# Nanobody mutations at the surface of acyl carrier protein

The target is a bacterial acyl carrier protein.

Target sequence: MITESNRRVVKYMDEIFNKVKKIVADQLSVNEADVQIDSTFIDDLGADSLDIVELIMAFEEEFEIEIPDDAAEKIKTVKDAVDYIEKQK

Starting nanobody, numbered sequentially rather than by an antibody scheme: QVQLQESGGGLVQAGGSLRLSCAASGTTRRFLAMGWYRQAPGKEREFVATITRLGDTNYADSVKGRFTISRDNAKNTVYLQMNSLKPEDTAVYYCAVIIKIGPRRGDYETYWGQGTQVTVSS

Modelled complex:
């Protein structure tokens, strides 16, 4: 059962995921439908090492956050990005 | 304005080692990668090594296993440790920084240092 507190968290995570999905699809020239929460940037979505840096910079700009290099190194999947962004808000 | 200052070049005997340093100053917020290129007399400038903001490294085949690129984020400084040097490594070594200049994929600009001479004698 979704309580009011859980409902707000689910809605907020969906908003983050939708923005991340659009950024990833645009930057990597893939269909949004192919960007799933468990997608890896390199193996599943075809990113190279410079693409990862560009994605991190795009996330920082969109969400108005700072992603330190040591945190960015741990972001391998769409879920990793969504989880990090959620923790910063 | 990005400004690059190389150091550490010099004369060394074959088999020796040198460590190059390059300090970047100015606006570095949009850094994608830093690296080293070299140019021998009468030849085109060629790629040696790069390291991305996230630490991923790439090397030319001719230096792989002998050279190591590394980075100190606190100082915006990149290093090139050159071991087992050969006379064919003799060149001017240029520091490079790759900076994102626009919103689109591939909107990059490369900024170059003035170069530092490395000479490897037989």
């Amino acid at each position: 059962m979704i309580t009011e507190s859980n409902r707000r968290v689910v809605k907020y995570m969906d908003e983050i995921f939708n923005k991340v999905k659009k950024i990833v699809a645009d930057q990597l020239s893939v269909n949004e439908a192919d960007v799933q929460i468990d997608s890896t940037f390199i193996d599943d979505l075809g990113a190279d090492s410079l693409d990862i840096v560009e994605l991190i910079m795009a996330f920082e700009e969109e969400f108005e956050i700072e992603i330190p290099d040591d945190a960015a190194e741990k972001i391998k999947t769409v879920k990793d990005a969504v989880d990090y962004i959620e923790k910063q808000k | 304005q990005v400004q690059l200052q190389e150091s550490g070049g010099g004369l060394v005997q074959a088999g020796g080692s040198l460590r190059l340093s390059c300090a970047a100053s100015g606006t570095t917020r949009r850094f994608l990668a830093m690296g080293w290129y070299r140019q021998a007399p009468g030849k085109e400038r060629e790629f040696v090594a790069t390291i991305t903001r996230l630490g991923d490294t790439n090397y030319a085949d001719s230096v792989k296993g002998r050279f190591t690129i590394s980075r100190d984020n606190a100082k915006n400084t990149v290093y090139l440790q050159m071991n087992s040097l050969k006379p064919e490594d003799t060149a001017v070594y240029y520091c490079a920084v790759i900076i994102k200049i626009g919103p689109r994929r591939g909107d990059y600009e490369t900024y170059w240092g003035q170069g530092t001479q490395v000479t490897v004698s037989s």

All structures and changes in binding described here are predictions, not measurements.

## The target surface from S49 to E61

Problem: With the starting nanobody as the baseline, what does R105N in CDR3 do?

Solution: It is predicted to be harmful, so the baseline stays. The binder's R105 forms a salt bridge with target D51, whereas the mutant cannot be placed on the target with confidence. Short, neutral asparagine probably suits this acidic surface less well than a long, positive side chain.

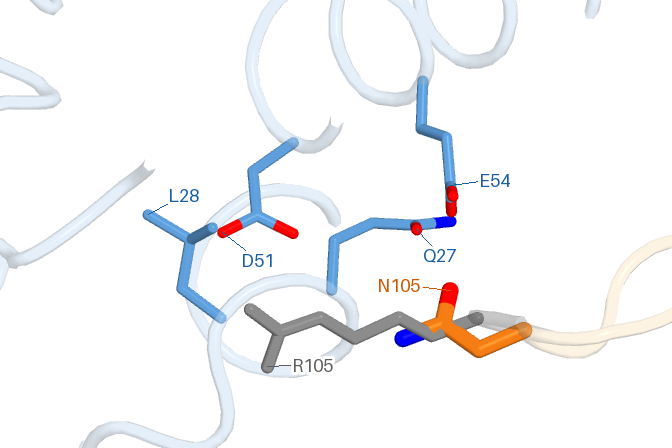
R105N near target Q27, D51 and E54, with the old side chain gray, the new one orange and target residues blue. Dashes in these pictures mark polar contacts in a single prediction; some don't hold up in repeat predictions, and the text doesn't count them.

Problem: How does T52L in CDR2 compare with the baseline?

Solution: This mutant is far superior by the score and becomes the baseline. Threonine only grazes target S49, L50 and V53, while the larger, hydrophobic leucine packs against S49 and L50, plausibly filling spare room. Elsewhere, binder R29 gains a salt bridge to target E61, and binder R53 and L54 gain packing on target M57 and D69, respectively. Binder L32 loses its packing on target V53, and framework R71 its salt bridge to target D69.

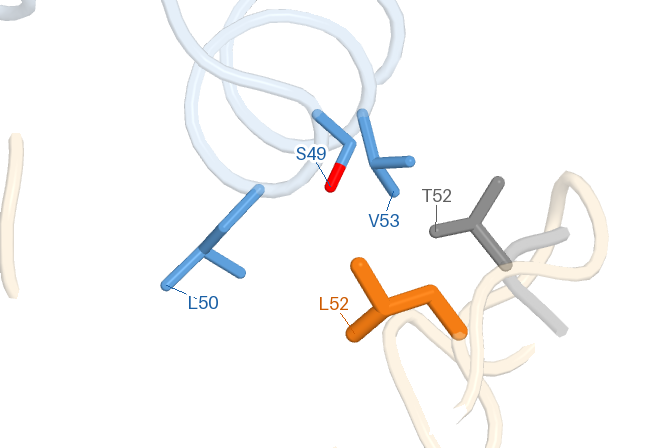
T52L beside target S49, L50 and V53.

Problem: What follows from G102D in CDR3?

Solution: The mutation is predicted to be very harmful and is dropped. The binder's glycine lightly touches target A58 and E61, and with aspartate no reliable complex emerges. A negative charge beside E61 is probably repelled, and the loop may also need glycine's flexibility.

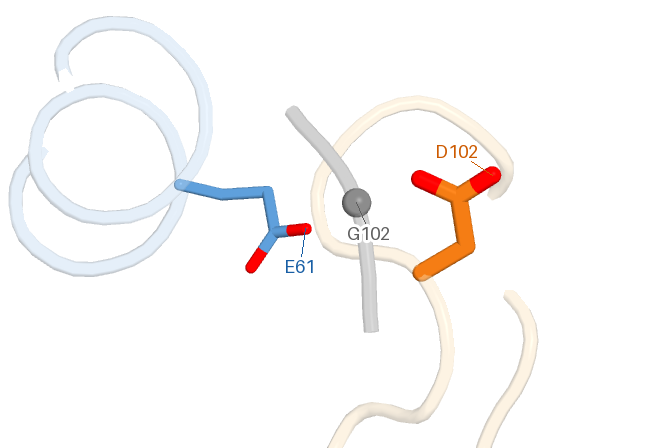
G102D beside target E61.

## CDR2 and its neighbouring loops

Problem: How does R53S+P103G, in CDR2 and CDR3, fare?

Solution: By the score it is far inferior, and neither mutation is kept. Binder R53 packs on target V53 and M57, forms salt bridges with E60 and D69, and hydrogen-bonds to the backbone of I67. Binder P103 packs on target A58, E61 and E62, and its backbone hydrogen-bonds to Q27. The mutant has no dependable placement, and this pair cannot show how much each loss matters.

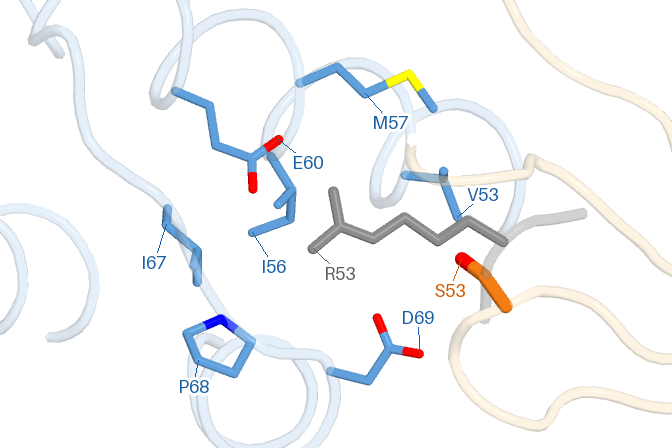
R53S among target V53, M57, E60, I67 and D69.

Problem: What is the effect of R53G alone?

Solution: It is predicted to be very harmful, leaving the baseline in place. Glycine has no side chain to pack on target V53 and M57 or reach E60 and D69, and the model finds no convincing complex. Changing this arginine is enough to unsettle the predicted interface.

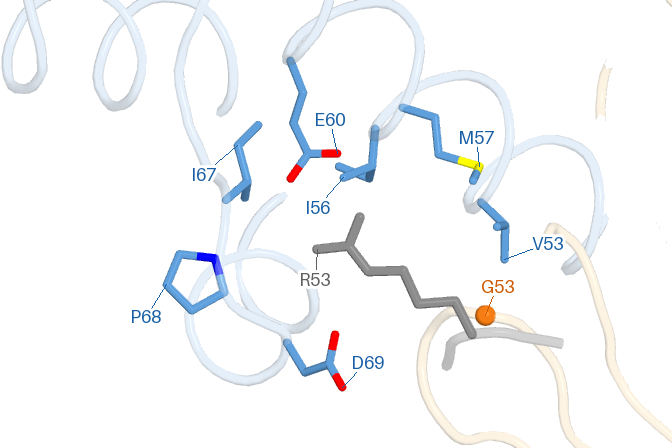
R53G with target V53, M57, E60, I67 and D69.

Problem: And R53Y, which puts an aromatic ring at that position?

Solution: This mutant is also far inferior by the score and is discarded. Its position on the target is uncertain. Tyrosine offers bulk and a hydrogen-bonding group but no positive charge for target E60 and D69, which suggests that size alone cannot replace arginine.

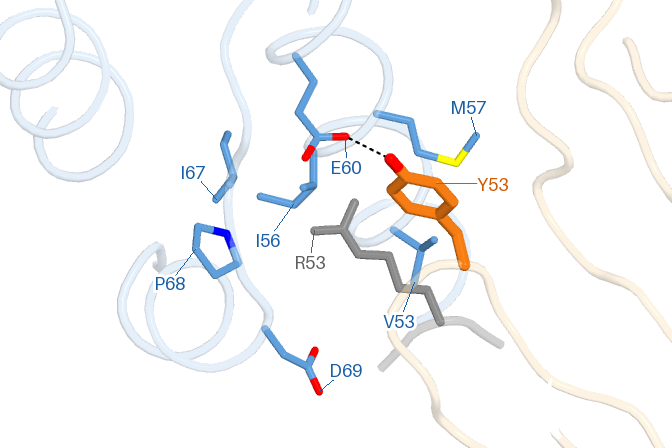
R53Y facing target V53, M57, E60, I67 and D69.

Problem: What happens with R29L+L54M, in CDR1 and CDR2?

Solution: The pair is predicted to be very harmful and is not adopted. In the baseline, binder R29 forms a salt bridge with target E61, and binder L54 packs on target V53, D69 and A72. The mutant yields no trustworthy arrangement. Lost charge, methionine's different shape or both could be responsible.

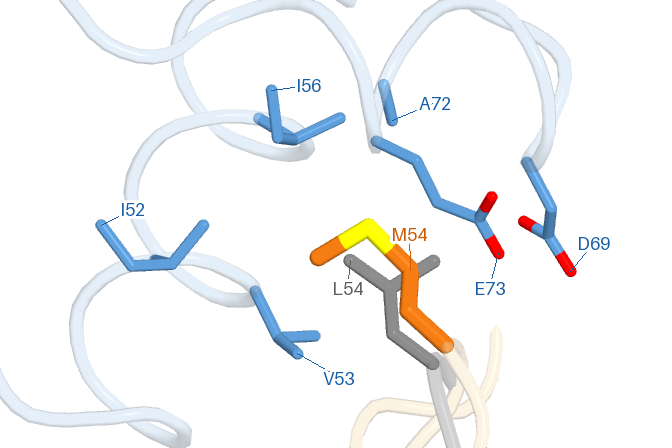
L54M near target I52, V53, D69 and A72.

## CDR3 and the edge of CDR1

Problem: How does R30K+R105K, in CDR1 and CDR3, compare?

Solution: It is superior by the score, and both lysines enter the baseline. Binder position 30 trades a salt bridge with target D69 for one with E66. Position 105, whose arginine by now lies against target D26 and Q27, keeps its backbone hydrogen bond to D26 but loses packing and a hydrogen bond with Q27. Both mutations preserve positive charge on an acidic target, but the contacts neither explain the gain nor assign it to one lysine.

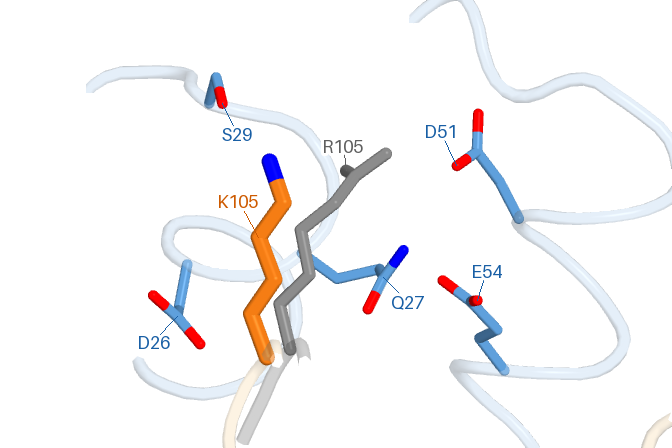
R105K near target D26, Q27, D51 and E54.

Problem: What does K100R+R104Q do in CDR3?

Solution: It is predicted to be harmful, and the baseline stands. Binder K100 packs on target M57 and A58, whereas arginine keeps only M57, and binder P103 also leaves A58. Position 104 merely shifts a glancing contact from target D26 to Q27. Poorer packing or the removed positive charge may account for the result.

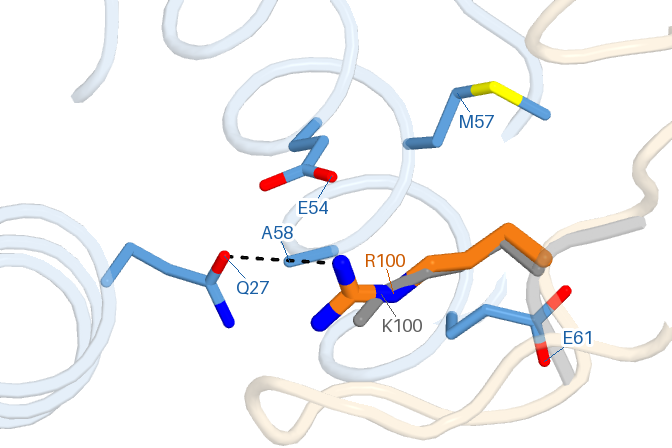
K100R near target E54, M57 and A58.

Problem: What is the outcome of G102P in CDR3?

Solution: The mutant is inferior by the score and is set aside. Proline packs on target E61, which glycine only brushes. Binder L32 gains packing on target V53, and binder Y108 packs on and hydrogen-bonds to target E54. However, binder K100 and P103 both lose target A58, and binder R53 loses M57. As with aspartate, giving up glycine's flexibility may keep the loop from settling.

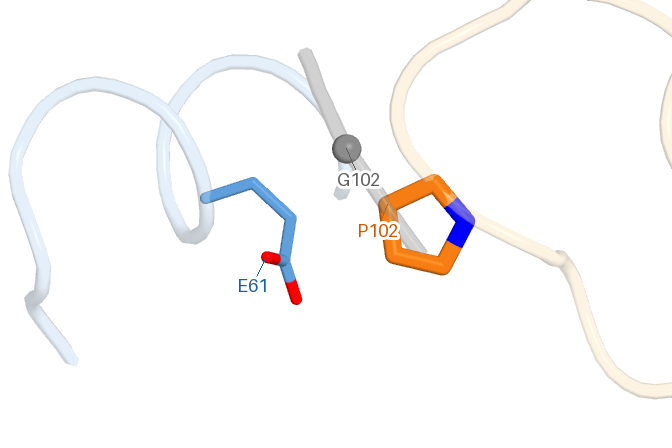
G102P beside target E61.

Problem: How does I98T+Y108V, on the two flanks of CDR3, fare?

Solution: It is predicted to be helpful, and both mutations join the baseline. Binder position 98 has no stable target contact before or after. Valine at 108 just reaches target E54, where tyrosine has no lasting contact, and binder K30 loses its salt bridge to target E66. These contacts do not explain the gain, although smaller side chains might change how the loop sits.

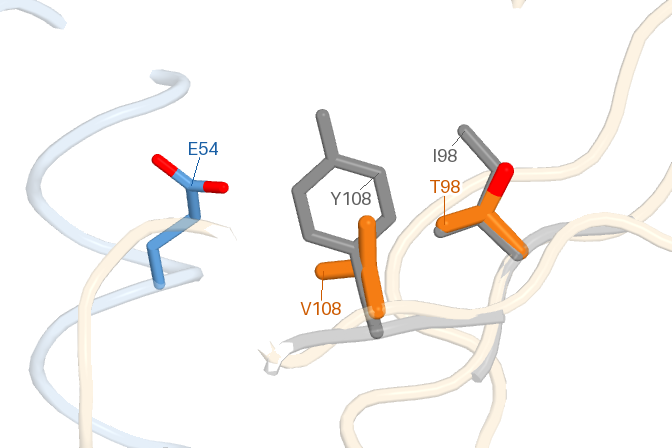
Y108V and I98T, with target E54.

## Packing around target V53, M57 and A58

Problem: What results from L54P+P103V, in CDR2 and CDR3?

Solution: The score makes this mutant far inferior, so it is dropped. Proline at binder position 54 keeps target V53 but loses D69 and A72, while valine at 103 keeps target E61 and E62 but loses A58. Binder R53 comes off target V53, and binder D56 off S49. New salt bridges from binder K100 and R104 to target E54 and D26, respectively, apparently cannot make up for the disruption in both loops.

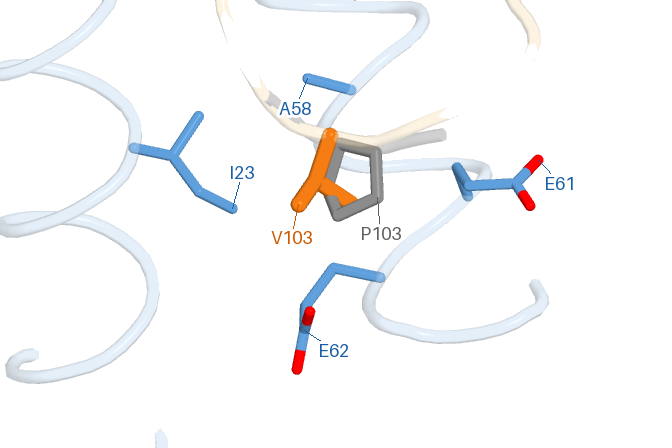
P103V near target I23, A58, E61 and E62.

Problem: What does L32P+R104A, in CDR1 and CDR3, do?

Solution: It is predicted to be very harmful and is not kept. Binder L32 packs on target E54 and M57, but proline retains only M57. Position 104 touches the target only lightly with either side chain. Binder K100 moves from target M57 and A58 toward Q27 and E54, binder P103 loses A58, and framework N73 gains a hydrogen bond to target D69. Proline may distort the backbone, though the lost charge could also matter.

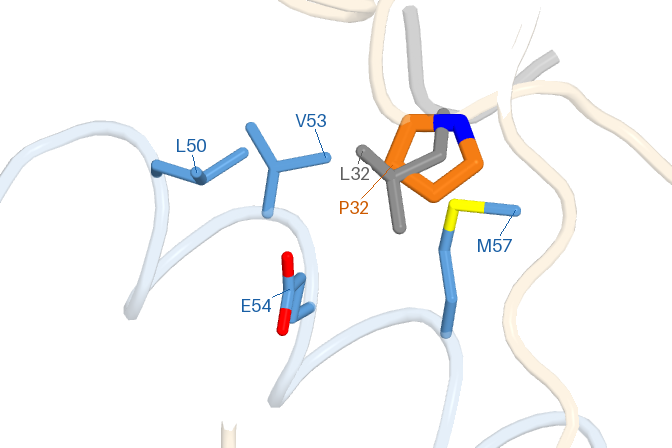
L32P near target L50, V53, E54 and M57.

Problem: How does L54I in CDR2 compare with the baseline?

Solution: It is far inferior by the score, and leucine stays. Isoleucine keeps target V53 and A72 but exchanges D69 for S49. Binder K100 and P103 lose target A58, and P103 also loses E62, despite new contacts from binder L32, N73 and K100 to target V53, D69 and E54, respectively. Isoleucine branches closer to the backbone than leucine, so shape, beyond hydrophobicity, seems to matter here.

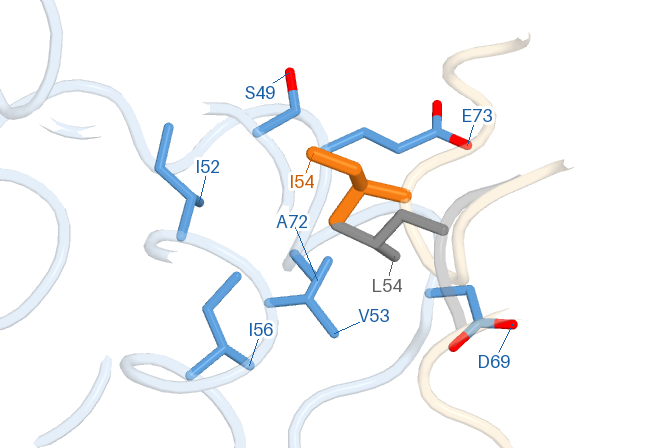
L54I among target S49, V53, D69 and A72.

Problem: What about R53P in CDR2?

Solution: This mutation is predicted to be very harmful and is rejected. No credible complex is modelled. Proline constrains the backbone and, like serine, glycine and tyrosine, cannot supply arginine's salt bridges to target E60 and D69.

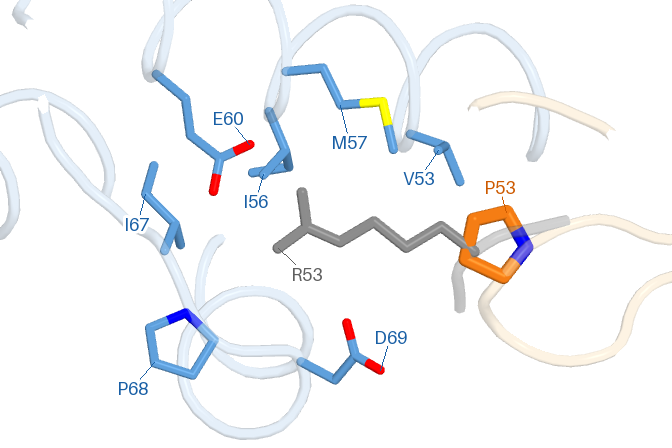
R53P with target V53, M57, E60, I67 and D69.

## CDR1 and the polar contacts

Problem: What is the effect of R29S+F31I in CDR1?

Solution: The mutant is inferior by the score, so the baseline holds. Serine at binder position 29 loses the salt bridge to target E61 and finds no steady partner, while position 31 skims target M57 either way. Binder K100 gains packing and a salt bridge with target E54, and binder K105 packs on D26. The missing bridge to E61 is a plausible cause, but it is not isolated.

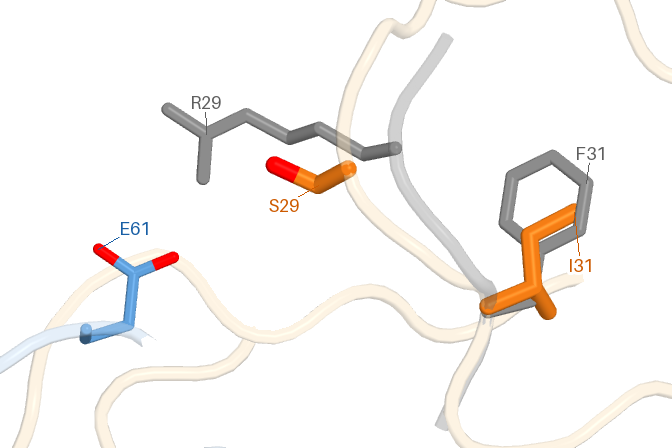
R29S and F31I, with target E61.

Problem: How does K30N+D56T, in CDR1 and CDR2, fare?

Solution: It is predicted to be harmful, and neither mutation is carried forward. Binder K30 brushes target M57, I67, P68 and D69, but asparagine reaches only M57. Threonine at binder position 56 still packs on target S49 but lacks aspartate's hydrogen bond to it. Binder L32 gains target L50, and binder K100 a salt bridge to E54. The lost hydrogen bond or the lost charge near target D69 could outweigh these gains.

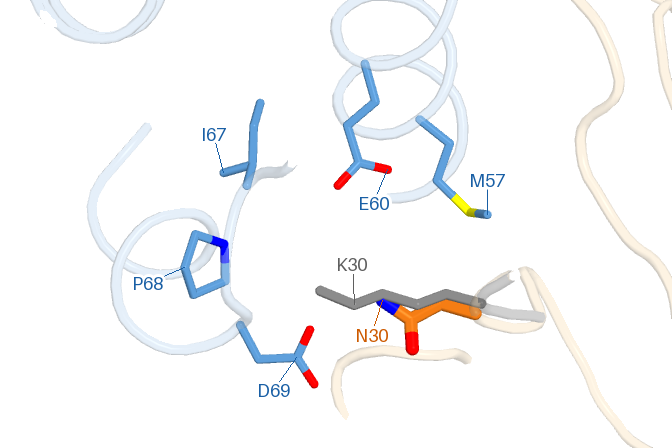
K30N near target M57, I67, P68 and D69.

## What the target wants from a binder

The best design is R30K+T52L+I98T+R105K+Y108V. It is far superior to the starting nanobody by the score, and its interface is modelled with confidence.

Final sequence: QVQLQESGGGLVQAGGSLRLSCAASGTTRKFLAMGWYRQAPGKEREFVATILRLGDTNYADSVKGRFTISRDNAKNTVYLQMNSLKPEDTAVYYCAVTIKIGPRKGDVETYWGQGTQVTVSS

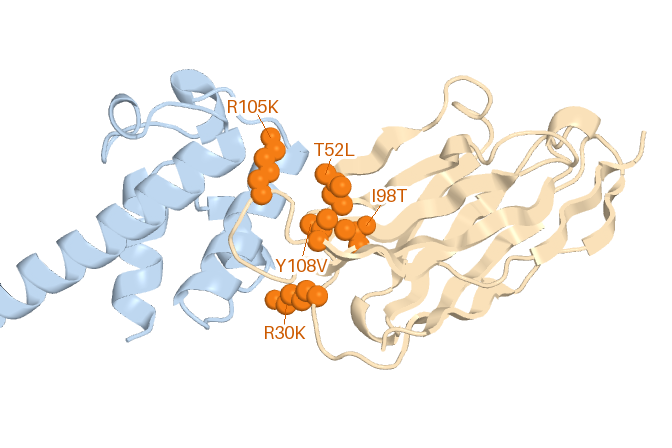
The whole final complex, with the target pale blue, the binder pale orange and side chains that differ from the start as orange spheres.

The predictions favor close packing on the target's helical surface, bordered by positive charges. In CDR2, they favor arginine at 53 to bridge target E60 and D69, leucine at 52 against target S49 and L50, and leucine at 54 against target V53, D69 and A72. In CDR3, they favor flexible glycine at 102 and a long, positive side chain at 105, which in the final design lies by target D26 and Q27.

Support for the other positions comes from paired mutations and is less direct. Binder R29 supplies a charge for target E61, D56 a hydrogen bond to target S49, and L32 packing on target E54 and M57. Binder K100 and P103 cover target A58, a contact that several inferior mutants lose.

The predictions argue against replacing binder R53, putting an acid beside target E61, swapping binder L54 for its isomer or introducing proline at the positions tried. They also caution against trusting a new contact alone, since the salt bridge from binder K100 to target E54 keeps appearing in mutants that are inferior by the score.